# Tuning a minibinder against a Nakamurella cupin protein

The target is a cupin domain-containing protein from Nakamurella. All structures and binding outcomes here are computed, and none comes from an assay.

Target sequence: MGRRKCPPGAPGSPCRCPQRHGADRVIDGGFTDGPYALAAALGLEPLPGEGGLYRRTFVGVNCSAIFFMVIGDDFSALHRLPASELYVYQAGAPLDLLLIDNDGPRVLVLGPDPSVGHHLQIEVPPHCWQGSSSLGEWTLVTTVVSPEFKWEMLELGDRKKMIGAYPEAAARITELTRV

Starting binder: MSQAEKQIEQKAKIYDKIKKGEKVSEEEIEKYGFKSKKTVESYLNFYIAKEELSGEKNEEKEELKRMLKRLKEQ

The two are predicted to dock like this:
């Protein structure tokens, strides 16, 4: 009796839907099985060098895209590319993103609520250092790199060299590098 | 060998030690590219979730669970 598995008066209503109402849908609260089940369902794998979990989802003529996820105290190590990278918030806690360029270090927060200063999207220009960590238990984003990402593009930041160059951000650089 | 390949090999050393029942220090964990013991626990939980998603009875999942238990109990 598939028709009557829905709320009364609604023909063929997907009864599974009532578990999630629009008003009570919280992007970071929508995954009751926890971040590990989500990461597995998305087919993610460890991202070598940078850290976190990822899967390449798209390769186009002029760009490529991934899902990228950090769980717990794992993080995206400081790195730079000769390409642009667009971050797009998907789910979970906000992401603290450290950017470092010729104007010095700055922090942006990628997250679901622009009214409190979160950005739903952040563009990282070529040659700008970027590193990030979750402000909660986990964060899921999409990133798009243009032109298509190649492993040869990835330059990981050296802790000592970066602290020497940007001493005002020494603490955060320490948190976002590996030795 | 690339930086990424070297890091993969170094992280495998942590898993191998846990698999053998050896204790791992926080210094070793960081040296081999994890931030903390909790980070290693997170990856083990992730691998367990991957095996559960396959739906197959498998010894790999049981080995991962033993590794996680050892790590938590050291």
């Amino acid at each position: 009796m598939g028709r009557r598995k829905c709320p009364p008066g609604a023909p063929g209503s997907p009864c599974r839907c009532p578990q999630r109402h629009g008003a009570d849908r919280v992007i970071d609260g929508g995954f009751t099985d926890g971040p590990y089940a989500l990461a597995a369902a998305l087919g993610l794998e460890p991202l070598p060098g940078e850290g976190g979990l990822y899967r390449r989802t798209f390769v186009g003529v002029n760009c490529s895209a991934i899902f990228f996820m950090v769980i717990g105290d794992d993080f995206s190590a400081l790195h730079r590319l000769p390409a642009s990278e667009l971050y797009v918030y998907q789910a979970g806690a906000p992401l603290d993103l450290l950017l470092i360029d010729n104007d010095g270090p700055r922090v942006l927060v990628l997250g679901p609520d622009p009214s409190v200063g979160h950005h739903l999207q952040i563009e990282v220009p070529p040659h700008c250092w970027q590193g990030s960590s979750s402000l909660g238990e986990w964060t899921l984003v999409t990133t798009v790199v243009s032109p298509e990402f190649k492993w040869e593009m990835l330059e990981l930041g050296d802790r000592k060299k970066m602290i020497g160059a940007y001493p005002e951000a020494a603490a955060r650089i320490t948190e976002l590098t590996r030795v | 060998m690339s930086q990424a390949e070297k890091q993969i090999e170094q992280k495998a050393k942590i898993y191998d030690k846990i698999k053998k029942g050896e204790k791992v220090s926080e210094e070793e964990i960081e040296k081999y590219g994890f931030k903390s013991k909790k980070t290693v626990e997170s990856y083990l939980n992730f691998y367990i979730a991957k095996e559960e998603l396959s739906g197959e009875k498998n010894e790999e999942k049981e080995e991962l669970k033993r590794m996680l238990k050892r790590l938590k109990e050291q």

The 74-residue binder rests mainly on its third helix. There, Thr39 and Tyr43 hydrogen-bond to target Asp73 and Asp74, respectively, while Phe46 lies against target Ala39, Leu44 and Leu53. The first helix meets target Pro48 and Gly49.

Each mutant is made from, and compared with, the current lead, initially this design. Mutated residues belong to the binder, and their contacts to the target.

## p.Gln3Leu/p.Ser36Tyr

Problem: Gln3 grazes target Leu156, and Ser36 hydrogen-bonds to Asp73. Do these mutations reduce predicted affinity?

Solution: No, it seems steady, and the lead stays. Leu3 still grazes Leu156, and Tyr36 rests against Asp73 without the bond. New hydrogen bonds from binder Lys35 to the target backbone may compensate.

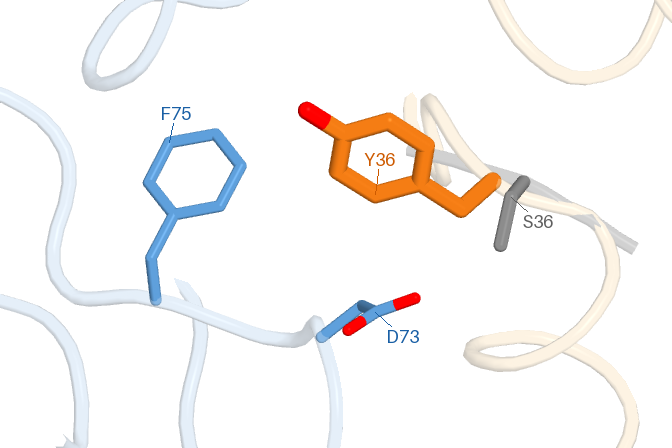
Binder p.Ser36Tyr beside target Asp73 and Phe75, with old side chains gray, new ones orange and target residues blue in all close-ups. Only one of the repeated predictions is pictured each time, with dashes for its possible hydrogen bonds; some don't hold up in repeat predictions, and the text doesn't count them.

## p.Glu30Ile/p.Asn45Phe

Problem: Glu30 brushes target Arg159 and Val179, and Asn45 meets Tyr36. Is this mutant predicted to bind more strongly, more weakly or the same?

Solution: More weakly, so it is dropped. Ile30 has no lasting contact, and Phe45 finds no new partner. Losing an acid near Arg159 may contribute.

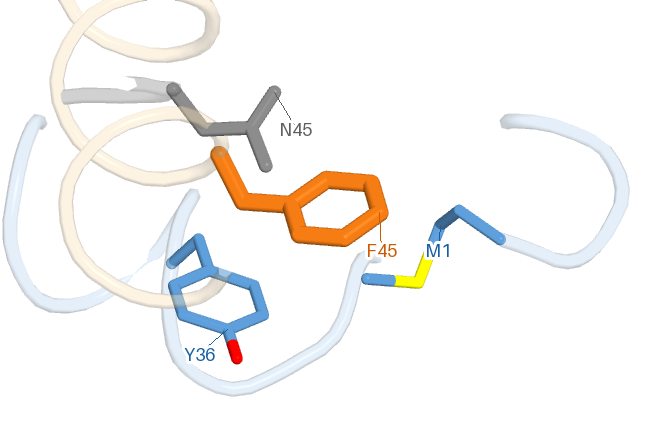
Binder p.Asn45Phe with target Met1 and Tyr36.

## p.Glu30Asp/p.Tyr43Phe

Problem: Glu30 is shortened. Tyr43 contacts target Pro46 and Leu53 and hydrogen-bonds to Asp74 and the Gly52 backbone. Evaluate the mutant: better, worse or equivalent?

Solution: A worse predicted binder, also dropped. Asp30 brushes only Val179. Phe43 keeps the packing but lacks the hydroxyl, and the lost hydrogen bonds are the likeliest cost.

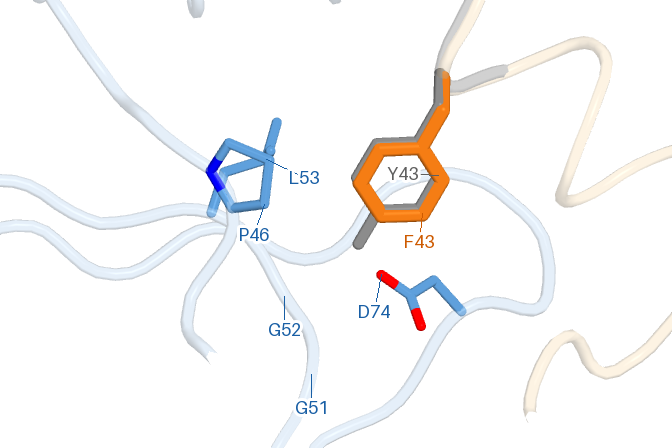
Binder p.Tyr43Phe with target Pro46, Gly51, Gly52, Leu53 and Asp74.

## p.Ile8Gln/p.Lys11Arg

Problem: Ile8 rests on target Pro48, and Lys11 sits near the similarly charged Arg178. Do these mutations reduce predicted affinity?

Solution: No, it seems to increase, and this becomes the current lead. Gln8 only grazes Pro48, Arg11 still faces Arg178, and binder Gly33 loses its backbone bond to that arginine. The contacts do not explain the gain.

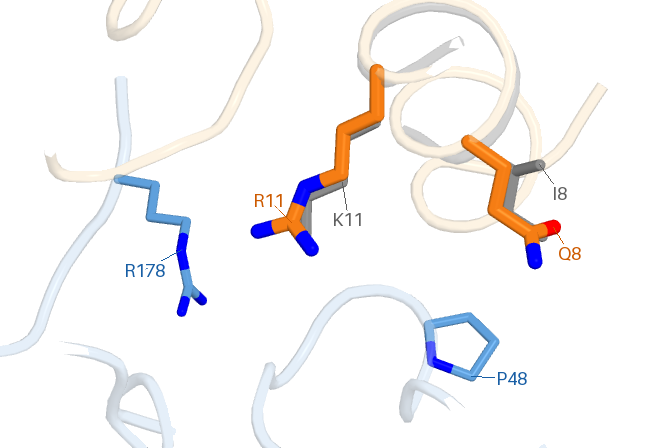
Binder p.Ile8Gln/p.Lys11Arg with target Pro48 and Arg178.

## p.Gln8Asn/p.Glu30Asp/p.Phe46Leu

Problem: Gln8 and Glu30 lightly touch target Pro48 and Val179, respectively. Phe46 covers Ala39, Leu44, Glu45 and Leu53. Sort the mutant: stronger, weaker or no change?

Solution: Much weaker in prediction, and discarded. Asn8 and Asp30 keep their faint contacts, but Leu46 reaches only Ala39 and Leu53. Leucine probably underfills this largely hydrophobic patch.

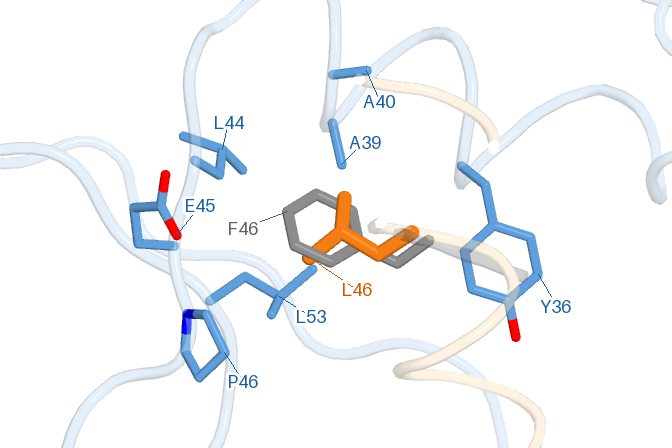
Binder p.Phe46Leu with target Tyr36, Ala39, Leu44, Glu45 and Leu53.

## p.Ser42Arg/p.Tyr47Ile

Problem: Ser42 hydrogen-bonds to target Tyr36, and Tyr47 skims Pro46. Is the mutant better, worse or equivalent?

Solution: A far worse predicted binder, and discarded. No reliable placement on the target emerges. Arginine may be too bulky for serine's place, but either mutation could be responsible.

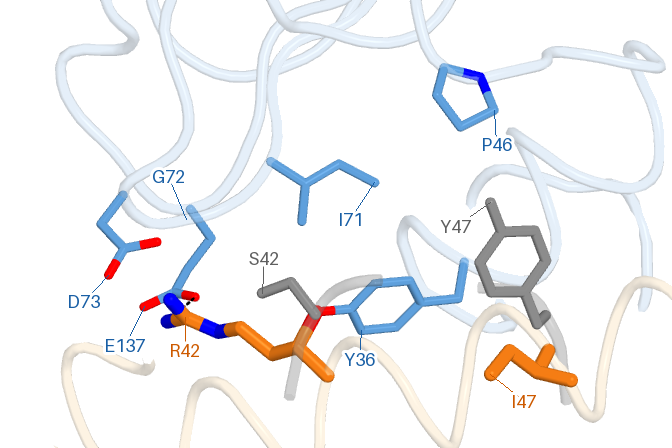
Binder p.Ser42Arg/p.Tyr47Ile with target residues including Tyr36, Pro46 and Asp73.

## p.Ser42Ala/p.Leu53Phe

Problem: Ser42 bonds to target Tyr36, and binder Leu53 rests on Ala40. Does replacing them reduce predicted affinity?

Solution: No, it seems steady, so the lead stands. Ala42 touches Tyr36 without bonding, while Phe53 spreads across Ile27, Ala40 and Ala41. Added packing may offset the lost bond, or both may matter little.

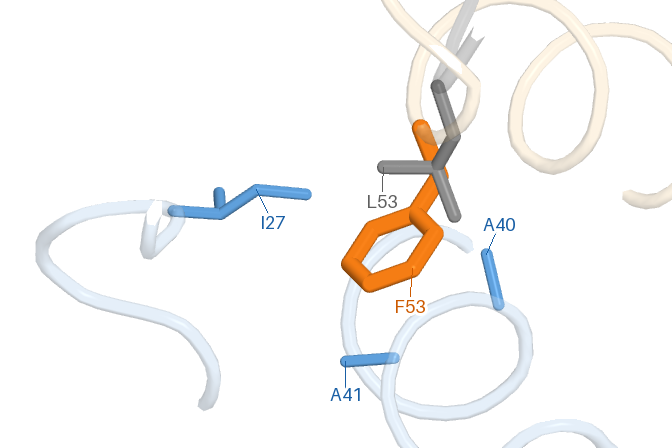
Binder p.Leu53Phe with target Ile27, Ala40 and Ala41.

## p.Ala4Pro/p.Asn45Lys/p.Ala49Val

Problem: Ala4 contacts target Pro48, while Asn45 and Ala49 both contact Tyr36. Which bin fits: stronger, weaker or no change?

Solution: A stronger predicted binder, and the new lead. Pro4 adds Gly49, Lys45 adds Phe31, and Val49 adds Phe31, Asp33 and Ala37. Binder Lys65 also forms a salt bridge with target Asp28. Fuller coverage around Phe31 plausibly helps, though no mutation is isolated.

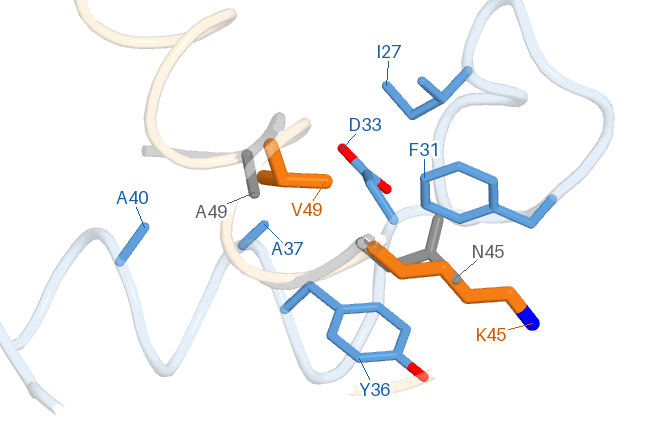
Binder p.Asn45Lys/p.Ala49Val with target Phe31, Asp33, Tyr36 and Ala37.

## p.Lys45Asn/p.Leu53Ile

Problem: Lys45 lies against target Phe31 and Tyr36, and binder Leu53 skims Arg25, Ala37 and Ala40. Evaluate the mutant: better, worse or equivalent?

Solution: A worse predicted binder, so it is dropped. Ile53 settles on Ile27 and Ala40, but the binder shifts, and Asn45, Ile48 and Val49 all miss target Phe31. Lysine's long hydrocarbon stem may help hold that ring.

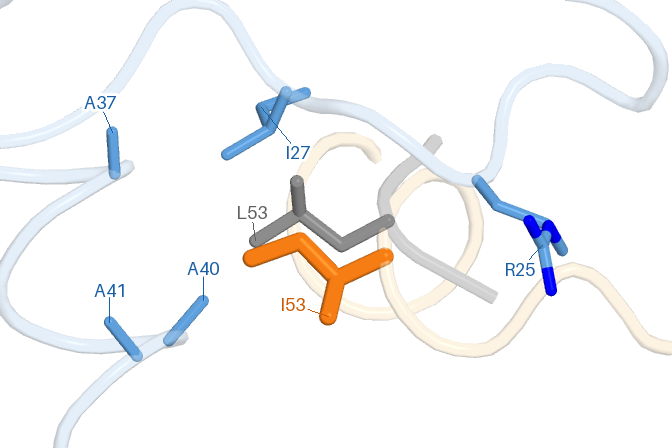
Binder p.Leu53Ile with target Arg25, Ile27, Ala37, Ala40 and Ala41.

## p.Gln3Phe/p.Val49Ala

Problem: Gln3 contacts target Leu156, and Val49 sits among Phe31, Asp33, Tyr36 and Ala37. Do these mutations reduce predicted affinity?

Solution: Yes, it seems to decrease, and the lead stays. Phe3 adds Gly49, but Ala49 meets only Thr32 and Tyr36, and binder Lys45 leaves Phe31. Alanine appears too small here.

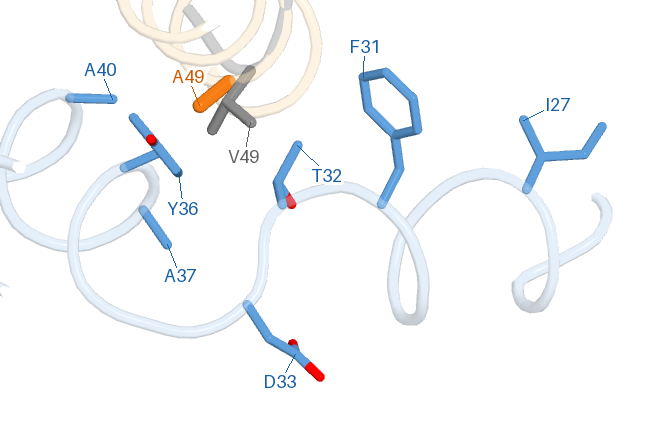
Binder p.Val49Ala with target Phe31, Thr32, Asp33, Tyr36 and Ala37.

## p.Lys45Leu/p.Val49Met

Problem: Lys45 and Val49 share target Phe31 and Tyr36. Sort this mutant: stronger, weaker or no change?

Solution: Weaker in prediction, and dropped. The binder shifts, both new residues keep Tyr36 but miss Phe31, and binder Lys65 loses its salt bridge. Shape seems to matter beyond hydrophobicity alone.

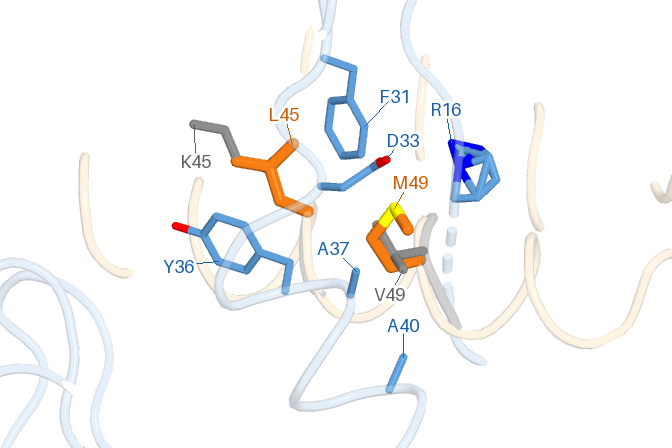
Binder p.Lys45Leu/p.Val49Met with target Phe31, Tyr36 and Ala37, the old binder overlaid on the new pose.

## p.Gln7Glu/p.Tyr47Ile

Problem: Gln7 hydrogen-bonds to the backbone of target Gly49, and Tyr47 skims Pro46. Is the mutant better, worse or equivalent?

Solution: A far worse predicted binder, and discarded. Glu7 keeps the bond and adds Pro48, while Ile47 makes no lasting contact. Both mutants with Ile47 fare very poorly, perhaps because β-branched isoleucine unsettles the helix. The contacts explain little.

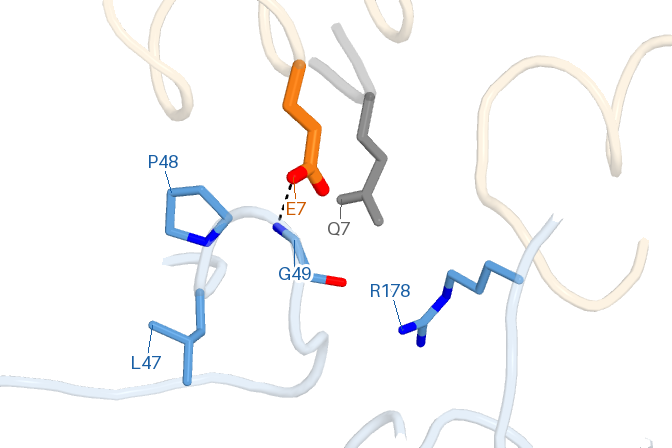
Binder p.Gln7Glu with target Leu47, Pro48, Gly49 and Arg178.

## p.Gln3Phe/p.Gln8Ile/p.Val49Ala

Problem: Gln3 contacts target Leu156, Gln8 contacts Pro48, and Val49 sits between Phe31 and Ala37. Do these mutations reduce predicted affinity?

Solution: Yes, it seems to decrease, leaving the lead unchanged. The binder shifts: Phe3 meets only Leu156, Ile8 grazes Pro48, and Ala49 retains only Tyr36. Valine's lost packing is again a likely cause.

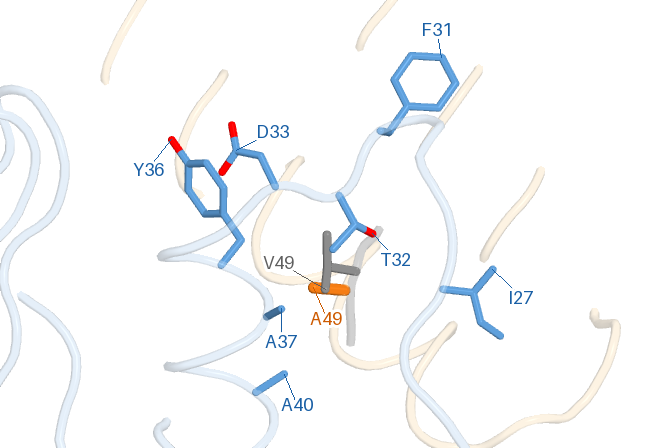
Binder p.Val49Ala with target Phe31, Asp33, Tyr36 and Ala37.

## p.Gln3Glu/p.Pro4Ile/p.Lys45Glu

Problem: Gln3 contacts target Leu156, Pro4 meets Pro48 and Gly49, and Lys45 meets Phe31 and Tyr36. Which bin fits: stronger, weaker or no change?

Solution: Much weaker in prediction, and discarded. Ile4 gains Trp151 and Leu154, but Glu3 merely grazes Leu156, and Glu45, Ile48 and Val49 miss target Phe31. The added acids may suit these hydrophobic surfaces poorly, and target Asp33 could repel Glu45.

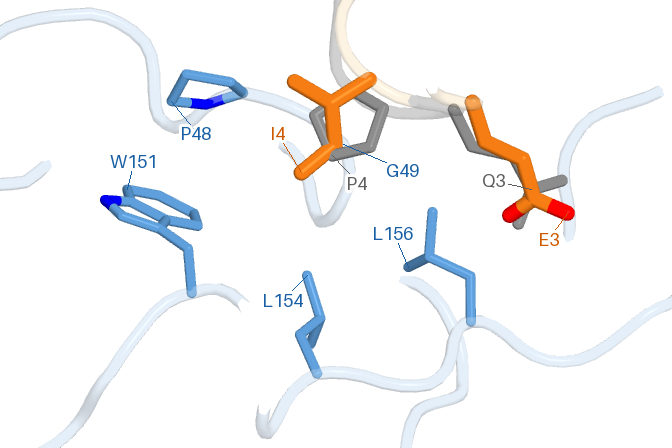
Binder p.Gln3Glu/p.Pro4Ile with target Pro48, Gly49, Trp151, Leu154 and Leu156.

## p.Gln3Phe/p.Gln10Met

Problem: Gln3 contacts target Leu156, and Gln10 has no lasting partner. Evaluate the mutant: better, worse or equivalent?

Solution: A better predicted binder, which becomes the lead. Phe3 nestles among Gly49, Trp151, Leu154 and Leu156, while Met10 stays off the target. The ring probably helps by covering this hydrophobic patch, though Met10 could act indirectly. Both earlier Phe3 mutants lack Val49 and miss Trp151, which may explain the difference.

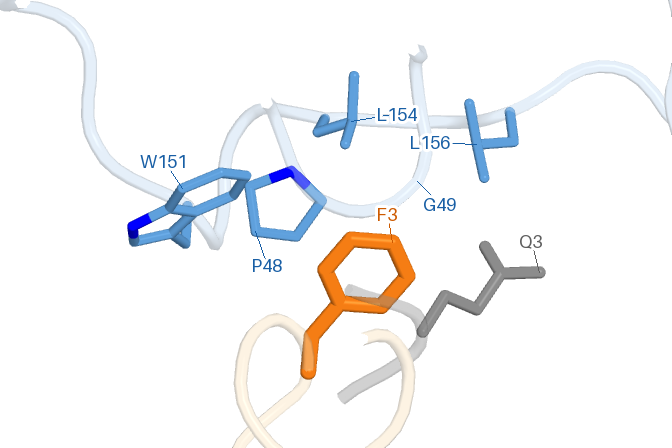
Binder p.Gln3Phe with target Gly49, Trp151, Leu154 and Leu156, the old binder overlaid on the new pose.

## p.Thr39Asn/p.Val49Glu/p.Lys65Gln

Problem: Thr39 hydrogen-bonds to target Asp73, Val49 contacts Phe31, Asp33, Tyr36 and Ala37, and Lys65 pairs with Asp28. Do these mutations reduce predicted affinity?

Solution: Yes, it seems to fall sharply, and the lead stays. Asn39 only brushes Asp73 and Asp74, Glu49 keeps just Tyr36 and Ala37, and Gln65 loses Asp28. The missing bond, packing and salt bridge could each contribute.

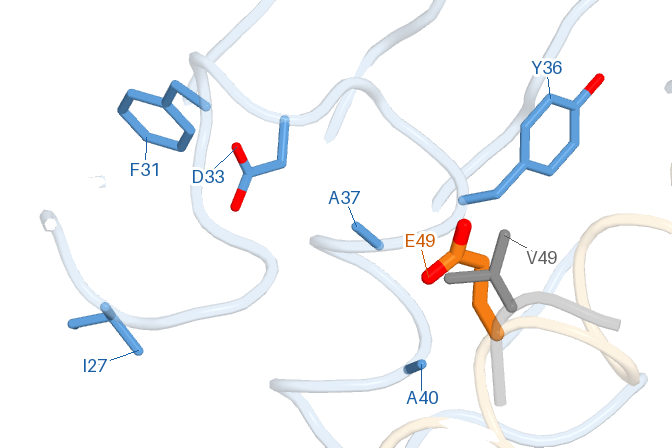
Binder p.Val49Glu with target Phe31, Asp33, Tyr36 and Ala37.

## The best design and what the target wants

The best design carries p.Gln3Phe/p.Ala4Pro/p.Ile8Gln/p.Gln10Met/p.Lys11Arg/p.Asn45Lys/p.Ala49Val. It is predicted to bind far better than the start, with a confidently modelled interface.

Final binder: MSFPEKQQEMRAKIYDKIKKGEKVSEEEIEKYGFKSKKTVESYLKFYIVKEELSGEKNEEKEELKRMLKRLKEQ

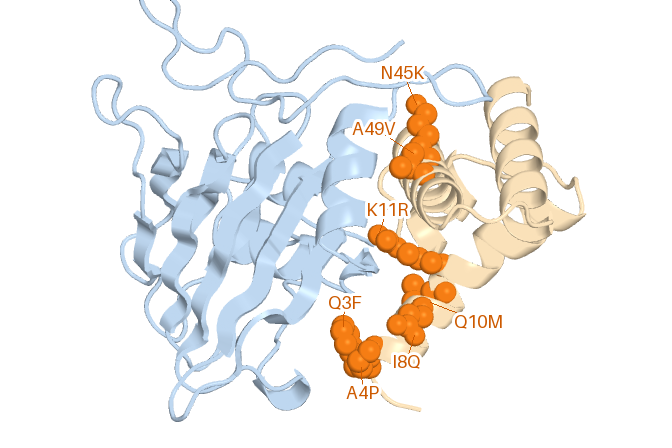
The final complex, with the target pale blue, the binder pale orange and side chains that differ from the start as orange spheres.

At the center, the predictions favor binder Tyr43, whose hydroxyl reaches target Gly52 and Asp74, and Thr39, which bonds to Asp73. They also favor a large ring at binder position 46, over target Ala39, Ala40 and Leu53, and a small residue at 42.

On one flank, they favor long-stemmed Lys45 and compact Val49 against target Phe31 and Tyr36, with binder Lys65 paired to Asp28. On the other, they favor binder Phe3 and Pro4 beside target Trp151.

They disfavor shrinking binder Phe46 or Val49, removing the Tyr43 hydroxyl, placing isoleucine at 47, or putting acids at 45 or 49. Because every mutant combines changes, these preferences remain inferences.